Client: How does a binder cover a greasy patch on a protein while also satisfying the exposed backbone and charged side chains beside it? That is the problem on my target, the putative mRNA interferase YoeB from Spirosoma.

Target sequence: MRTTRIQPEALEHLSEWATYEPKLLKRIFRILEECCRTPFEGIGKPEALKGDKRGLWSRRITDEHRIVYDVTDSEIIVHALKGHYED

Starting nanobody: QVQLVESGGGSVQAGGSLRLSCAASGYTLSNYNIGWFRQAPGKEREGVAALIAVIDAAYYADSVKGRFTVSLDNAKNTVYLQMNSLKPEDTALYYCAAVPAQFLALLNPRGYDYWGQGTQVTVSA

Structure prediction before any mutation:
Amino acid sequence: MRTTRIQPEALEHLSEWATYEPKLLKRIFRILEECCRTPFEGIGKPEALKGDKRGLWSRRITDEHRIVYDVTDSEIIVHALKGHYED
Amino acid sequence: QVQLVESGGGSVQAGGSLRLSCAASGYTLSNYNIGWFRQAPGKEREGVAALIAVIDAAYYADSVKGRFTVSLDNAKNTVYLQMNSLKPEDTALYYCAAVPAQFLALLNPRGYDYWGQGTQVTVSA
């Protein structure tokens, strides 16, 4: 079972959610816990990213916001908890 | 080196309350994510609650939500677990654990670096 490392930008997003929309924290934590067990399937429509984000994954927090993360043998590395990567 | 010491365990009748303490030396607990865990005889260690430093808020296992509350006293460098409406199923050896704040282990015991020795809680019917 992997552990979660939160990159600085994602820590800022987590703090923003705690301040302005704390009801989303429950869903964020549920998704992150699931990522540690099943990184490529489950809640939030897990999706491999393409292009310059190739190698990363996303899961939906809401229609507007995604968790963007990388998967290693031992860790889930969270790069973002806000916004989504679209043109 | 971080040392964690649990205290406040004991025996109580069902419906009662206890407050556990986790005191730290060597480090300031507000820079760590802190977890409370429990292990009943013959069972796996399970997560009870986690205090998440960056948001100053707690995350609870479903089995204890609404009954248990985690808090931090920065002046005493101590984390508390207030346990209300105790049930016989809450009987276990309770541990606190810590990991630096950039690691978000929540209720996963494998994600914590430092552990106390535990304090026994026994809830009789």

Consultant: Every structure and outcome here is computed; nothing is measured. Numbering runs sequentially along each chain, with no antibody scheme. In the starting model, the binder's CDR3 pairs with a target strand at Thr4 and Ile6, while CDR2 lies against helical residues including Leu11, Leu14 and Phe29. We compare each candidate with the best design so far, the incumbent.

Client: Binder Leu104 hydrogen-bonds backbone to backbone with target Thr4 and packs against Thr4, Ile6 and Phe29. Where does L104Y land relative to the starting design?

Consultant: Far below it in the predictions, with no reliable pose. Tyrosine may be too long, or its hydroxyl may be costly to bury among nonpolar groups.

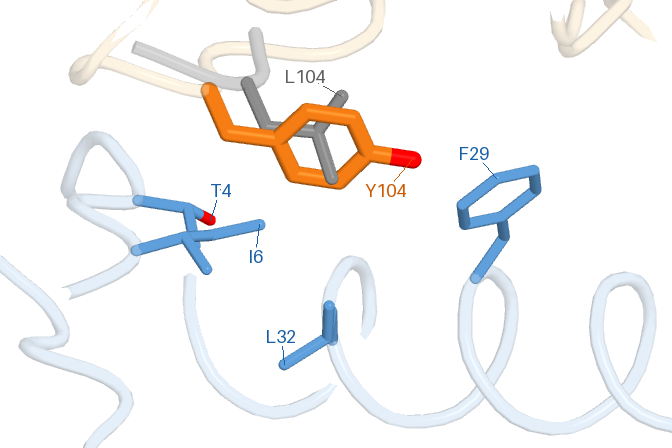
L104Y beside target Thr4, Ile6, Phe29 and Leu32, with the old side chain gray, the new one orange and the target blue. Throughout, dashed lines are the polar contacts of just the one model drawn; the text follows the consensus of the predictions, so the two can differ.

Client: Does I52F/Q102E/F103Y/L104F disrupt association? Besides Leu104's contacts, binder Ile52 touches target Phe29, Gln102 bonds to Ile6's backbone, and Phe103 rests on Arg5.

Consultant: No, predicted association is strongly promoted, making this the incumbent. Binder Phe104 keeps leucine's contacts and also reaches target Leu11 and Leu14. Glu102 keeps the backbone bond and joins Tyr103 against target Arg5, while Phe52 stays on Phe29. Binder Ile55 trades target Ala18 and Phe29 for Ser15. Fuller hydrophobic packing and complementary charge could both help, but no mutation is isolated.

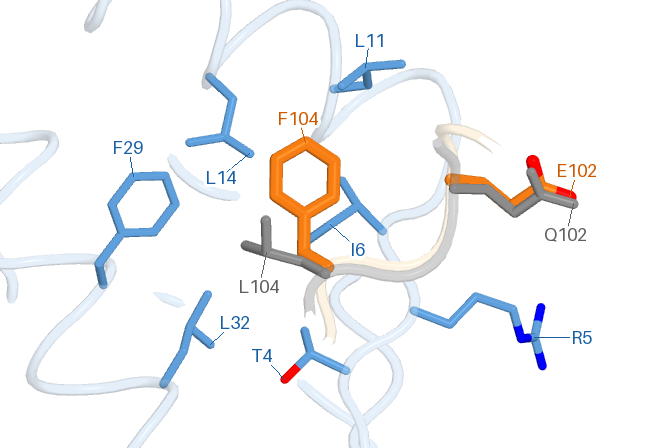
L104F and Q102E near target Thr4, Arg5, Ile6, Leu11, Leu14 and Phe29.

Client: Binder Phe104 now spans target Thr4, Ile6, Leu11, Leu14 and Phe29. Does F104N make it stick better?

Consultant: No, predicted binding is much worse, and no convincing complex emerges. A small polar amide probably leaves that hydrophobic pocket unfilled and finds little to hydrogen-bond with.

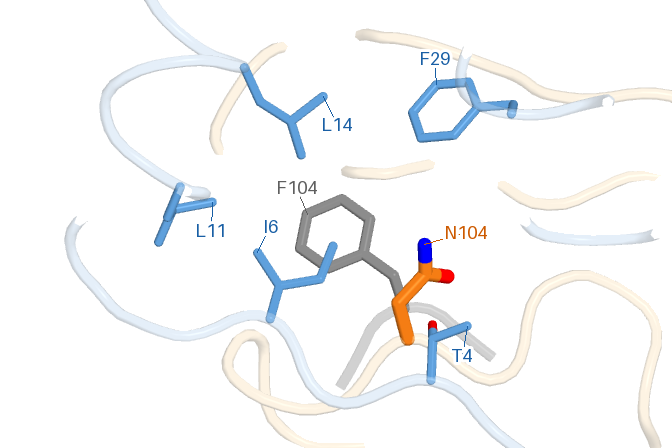
F104N amid target Thr4, Ile6, Leu11, Leu14 and Phe29.

Client: Would you expect I55F/Y59D/A105M to help? Binder Ile55 contacts target Leu14, Ser15 and Leu25; Tyr59 lies on Phe29 and Glu33, hydrogen-bonding to Arg30 and Glu33; Ala105 grazes Thr3.

Consultant: No, it should hinder engagement severely, and the pose is uncertain. Binder Asp59 would replace a ring with negative charge near target Glu33, though either enlarged side chain might also crowd the interface.

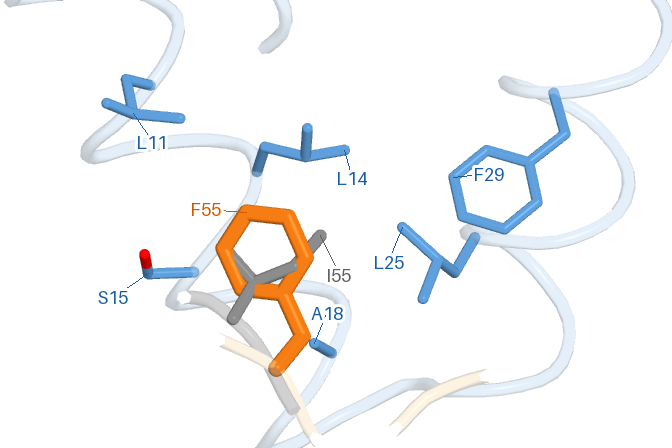
I55F near target Leu14, Ser15, Ala18 and Leu25.

Client: After I55D/Y103F, does binding go down? Binder Ile55 sits on target Leu14, Ser15 and Leu25, and Tyr103 on Arg5.

Consultant: Yes, predicted binding drops sharply, leaving no dependable pose. I suspect a carboxylate stripped of water against leucines, since binder Phe103 is already accommodated in the starting design.

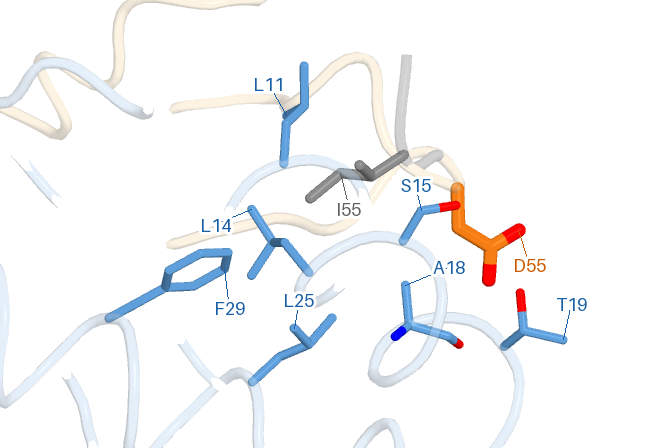
I55D near target Leu14, Ser15, Ala18 and Leu25.

Client: Binder Glu102 engages target Arg5 and Ile6, Phe104 fills the pocket, and Asn108 touches Met1. Where does E102V/F104S/N108Y land?

Consultant: Far below the incumbent, by prediction, without a credible docking. Binder Ser104 would leave the pocket largely empty, as asparagine presumably does, though the other mutations may contribute.

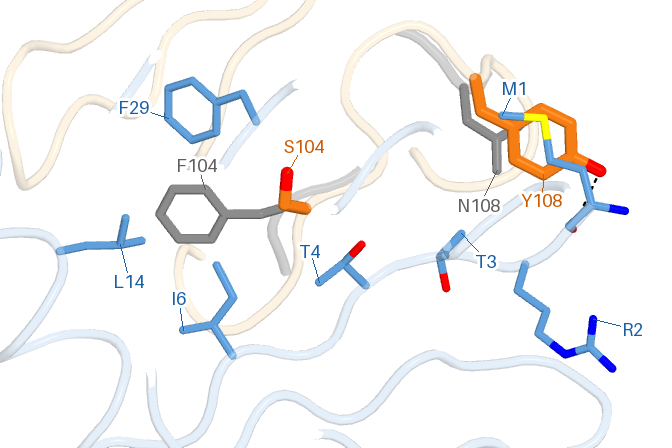
F104S and N108Y near target Met1, Thr4, Ile6, Leu14 and Phe29.

Client: Does Y59F/Y103D/L106Y disrupt association? Binder Tyr59 and Leu106 both lie on target Phe29 and Glu33, and Tyr103 on Arg5.

Consultant: Yes, predicted association is badly disrupted, with no trustworthy pose to explain why. Binder Phe59 lacks the hydroxyl for bonding to target Arg30 and Glu33, Asp103 has no ring to lay against Arg5, and Tyr106 needs more room. Any could matter.

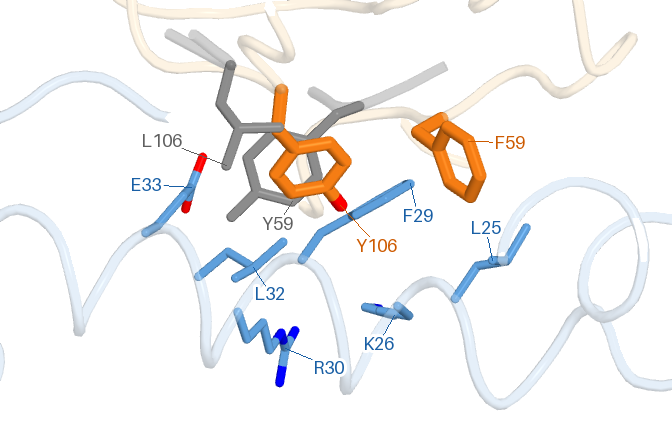
Y59F and L106Y near target Phe29, Arg30, Leu32 and Glu33.

Client: Does A57L/E102S improve binding? Binder Ala57 only brushes target Leu25, while Glu102 lies against Arg5 and bonds to Ile6's backbone.

Consultant: No, predicted binding is much worse. Binder Leu57 gains packing on target Leu25 and Phe29, and Ser102 keeps the backbone bond but loses Arg5. Binder Phe104 shifts from target Leu11 toward Leu32, and Tyr59 stops packing on Glu33. The added bulk may unseat neighbouring contacts, and losing the acid may also cost something.

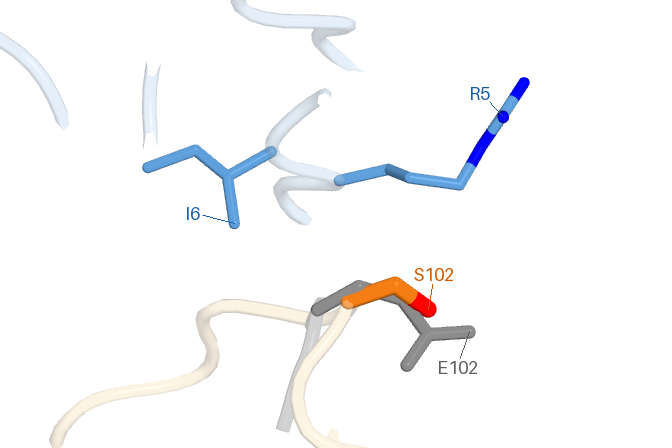
E102S beside target Arg5 and Ile6.

Client: Would N33V/F52L/A57G/F104L help? Binder Asn33 has no lasting contact, Phe52 touches target Phe29, Ala57 skims Leu25, and Phe104 occupies the pocket.

Consultant: No, it should hinder engagement. Binder Leu104 packs only on target Ile6, without the Thr4 backbone bond. Leu52 and Gly57 make glancing contacts, Val33 none that last, and Glu102 slips off target Arg5. Shrinking several side chains together probably loosens the fit.

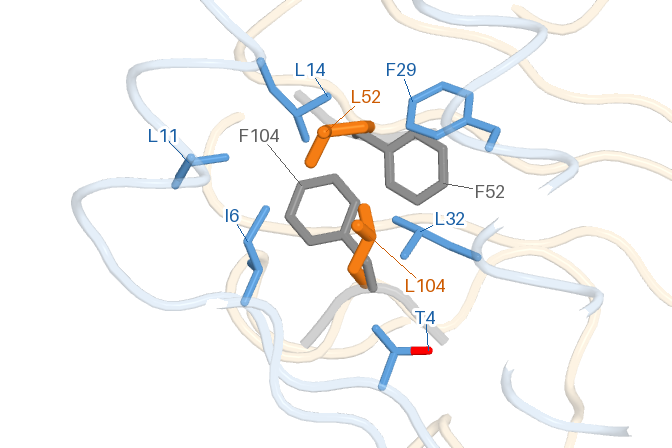
F104L and F52L near target Thr4, Ile6, Leu11, Leu14 and Phe29.

Client: Binder Val54 now has no persistent contact, and Ala105 just grazes target Thr3. Does binding go down after V54A/A105P?

Consultant: No, predicted binding goes up, and this becomes the incumbent. The contacts are essentially unchanged and don't explain it. Proline might hold CDR3 in its bound shape, but that is conjecture.

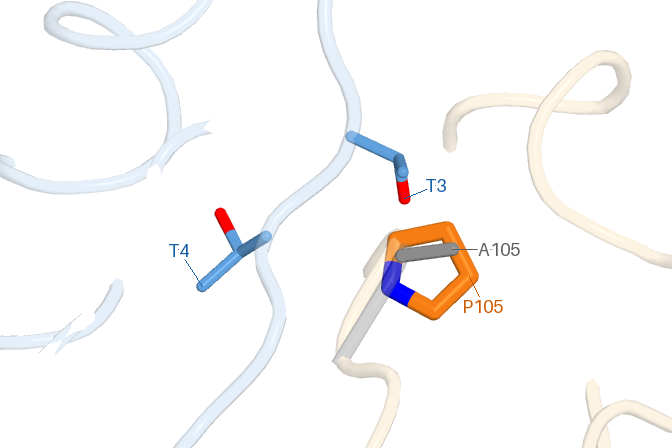
A105P beside target Thr3 and Thr4.

Client: Where does T28S/N33T/D113A land? None of those binder residues steadily touches the target.

Consultant: Above the incumbent in the predictions, so it takes over. The replacements also stay out of steady contact. Binder Ala54 picks up target Leu11, while Tyr59 loses its packing on Glu33. Any benefit is probably indirect, through loop shape or overall charge.

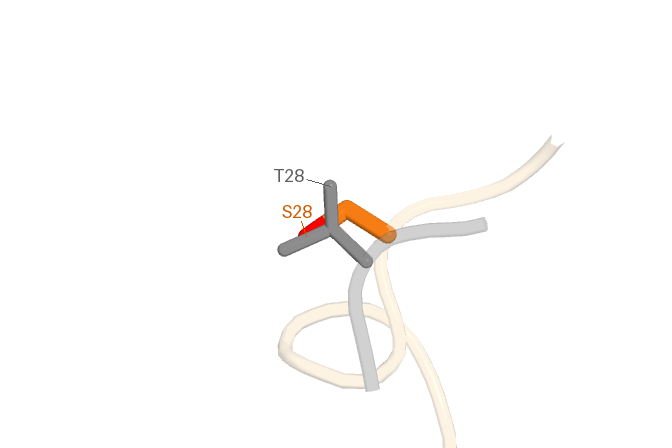
T28S, with no target residue close enough to draw.

Client: Does F52I/Y103F/F104L/P105G disrupt association? Binder Phe52 touches target Phe29; Tyr103 lies on Thr3 and Arg5 and hydrogen-bonds to Glu75; Phe104 fills the pocket; Pro105 brushes Thr3.

Consultant: No, predicted association is about the same, so the incumbent stays. Binder Ile52 keeps target Phe29, and Phe103 keeps Arg5, losing Glu75 but making a backbone hydrogen bond to Thr4. Leu104 packs only on target Thr4 and Ile6, and Gly105 grazes Thr4. Leucine thus seems workable in the pocket in this setting, perhaps because the loop adjusts.

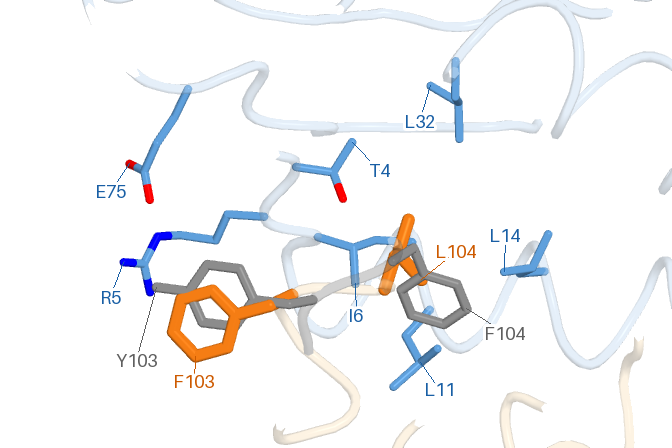
F104L and Y103F near target Thr4, Arg5, Ile6, Leu11, Leu14 and Glu75.

Client: Binder Leu106 packs against target Phe29 and Glu33. Does L106F make it stick better?

Consultant: Yes, predicted binding improves, and we carry it forward. Binder Phe106 keeps both contacts and adds target Leu32, while Ile55 regains Phe29. This mutation comes alone, so it earns the credit, probably because the broader ring covers more of the helix's nonpolar face.

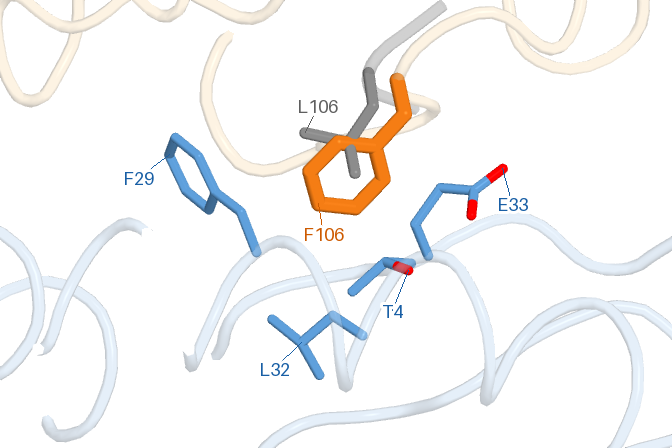
L106F near target Thr4, Phe29, Leu32 and Glu33.

Client: Would you expect I55L/F104T to help? Binder Ile55 touches target Leu14, Ser15 and Phe29, and Phe104 still occupies the pocket.

Consultant: No, it should hinder engagement greatly. Binder Leu55 exchanges target Phe29 for Ala18. Thr104 retains the backbone bond to target Thr4 but loses all its packing, and neighbouring contacts with Thr3, Arg5 and Leu11 lapse. Strand pairing apparently cannot make up for an unfilled pocket.

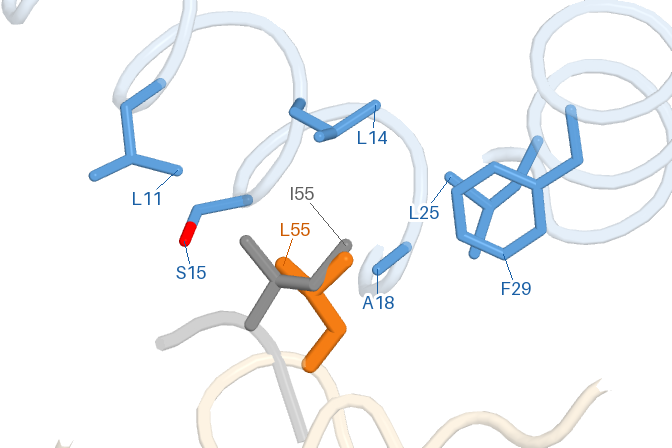
I55L near target Leu14, Ser15, Ala18 and Phe29.

Client: After P105A/F106L/N108S, does binding go down? Binder Pro105 skims target Thr3, Phe106 covers Phe29, Leu32 and Glu33, and Asn108 touches Met1.

Consultant: Yes, predicted binding falls steeply. Binder Leu106 reaches the same residues as phenylalanine, but Ser108 hardly meets target Met1, and Ala105 only grazes Thr4. Binder Ile55 loses target Phe29, and Lys65 approaches the like-charged target Lys26. Several small losses may be adding up.

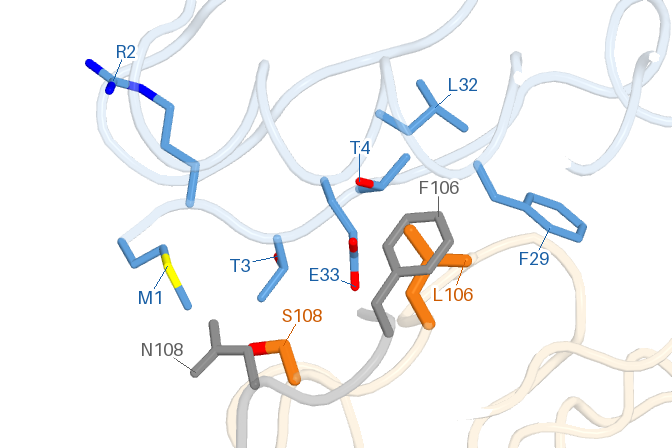
F106L and N108S near target Met1, Phe29, Leu32 and Glu33.

Client: Where does E102Q/F106L/R110N land? Binder Glu102 engages target Arg5 and Ile6, Phe106 covers Phe29, Leu32 and Glu33, and Arg110 has no steady partner.

Consultant: Below the incumbent, as modelled. Binder Gln102 keeps glutamate's contacts without its charge, and Asn110 stays clear of the target. Leu106 loses target Leu32 and Ile55 loses Phe29, reversing the gains from L106F, which plausibly explains part of the decline.

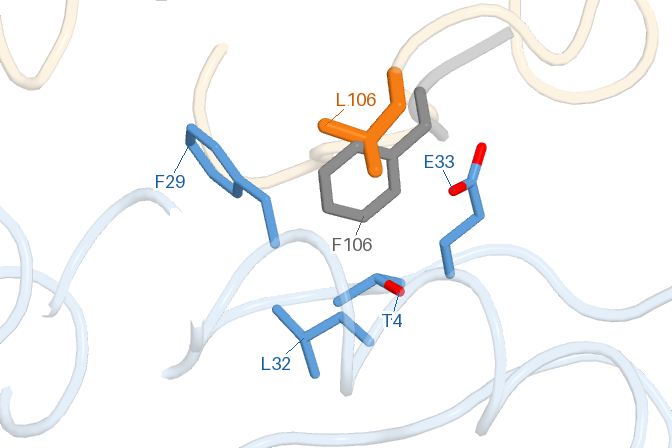
F106L near target Thr4, Phe29, Leu32 and Glu33.

Client: Does I55Y/A57V/E102F/F106Y disrupt association? Binder Ile55 touches target Leu14 and Ser15 and shares Phe29 with Ala57 and Phe106; Glu102 engages Arg5 and Ile6.

Consultant: Yes, predicted association weakens. Binder Tyr55 reaches target Ala18 and Leu25 and hydrogen-bonds to Ser15, while Tyr106 moves toward Met1 and Cys36 and hydrogen-bonds to Thr4. Both leave target Phe29, though binder Val57 stays there. Phe102 loses target Arg5, and Phe104 loses Ile6. The new hydrogen bonds seemingly fail to repay the displaced packing.

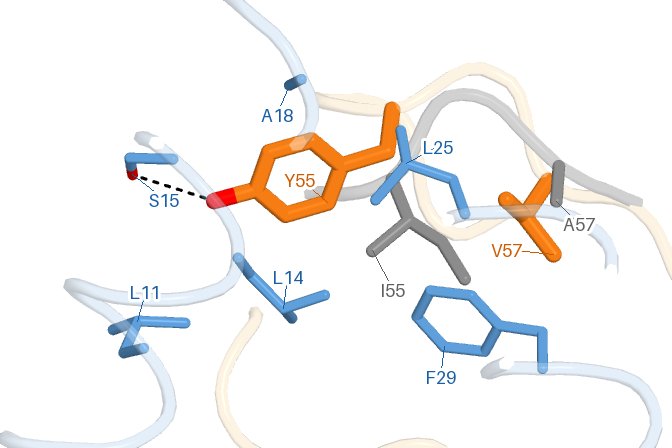
I55Y and A57V near target Leu14, Ser15, Ala18, Leu25 and Phe29, with the old binder laid onto the new pose.

Client: Does I55L/F104A/F106V/N108D improve binding? Binder Ile55, Phe104 and Phe106 surround target Phe29, and Asn108 meets Met1.

Consultant: No, predicted binding is far worse, and no clear pose survives. Removing both CDR3 phenylalanines probably strips away much of the buried nonpolar surface.

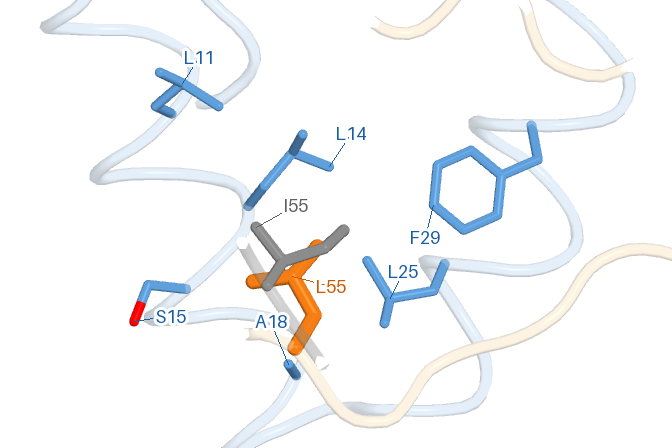
I55L near target Leu14, Ser15, Ala18 and Phe29.

Client: Would E102Y/Y103H/F104Q/F106Q help? Binder Glu102 and Tyr103 lie against target Arg5, Phe104 fills the pocket, and Phe106 covers Phe29, Leu32 and Glu33.

Consultant: No, it should hinder engagement severely, with no dependable complex. Glutamine has length, but its polar tip presumably suits neither hydrophobic site, and the partners of target Arg5 change too.

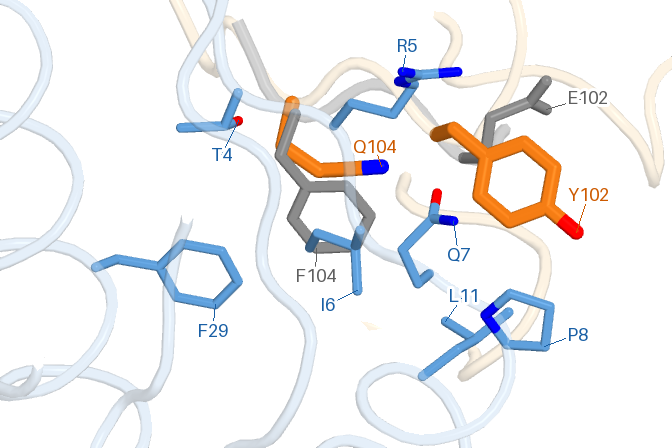
F104Q and E102Y near target Thr4, Arg5, Ile6, Leu11 and Phe29.

Client: Which design comes out best overall?

Consultant: The L106F candidate, which carries T28S/N33T/I52F/V54A/Q102E/F103Y/L104F/A105P/L106F/D113A relative to the start. Its modelled interface is confident, and its predicted binding is far better than the starting design's.

Final sequence: QVQLVESGGGSVQAGGSLRLSCAASGYSLSNYTIGWFRQAPGKEREGVAALFAAIDAAYYADSVKGRFTVSLDNAKNTVYLQMNSLKPEDTALYYCAAVPAEYFPFLNPRGYAYWGQGTQVTVSA

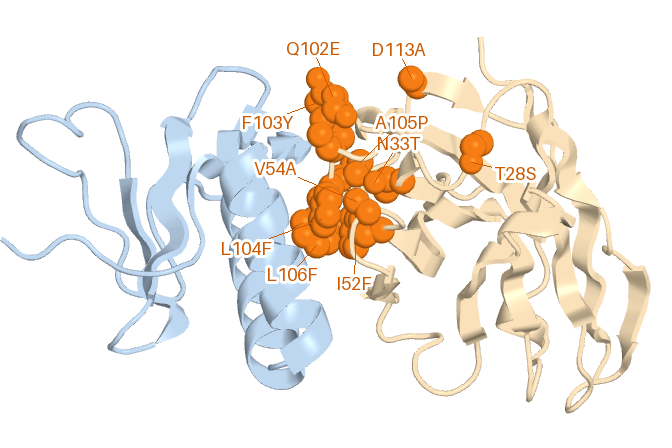
The whole final complex, with the target pale blue, the binder pale orange and side chains that differ from the start as orange spheres.

Client: So what does this target want from a binder?

Consultant: The predictions favor backbone pairing with the strand, backed by hydrophobic packing beside it. Binder positions 102 and 104 bond to target Ile6 and Thr4. Position 104 needs a large nonpolar side chain: phenylalanine reaches furthest across the pocket and leucine can serve, while every candidate with a small or polar residue there, tyrosine included, fares much worse. At 106, phenylalanine is favored over leucine for covering target Phe29 and Leu32.

The remaining preferences are less certain because those mutations come in groups. The predictions lean toward glutamate at binder position 102 and an aromatic ring at 103 against target Arg5, proline at 105, and asparagine at 108 beside target Met1. In CDR2, they favor phenylalanine or isoleucine at 52, isoleucine at 55, alanine at 57 and tyrosine at 59, gathered around target Phe29. Avoid putting charge against the target's leucines, adding bulk that displaces neighbours, or trading nonpolar packing for extra hydrogen bonds.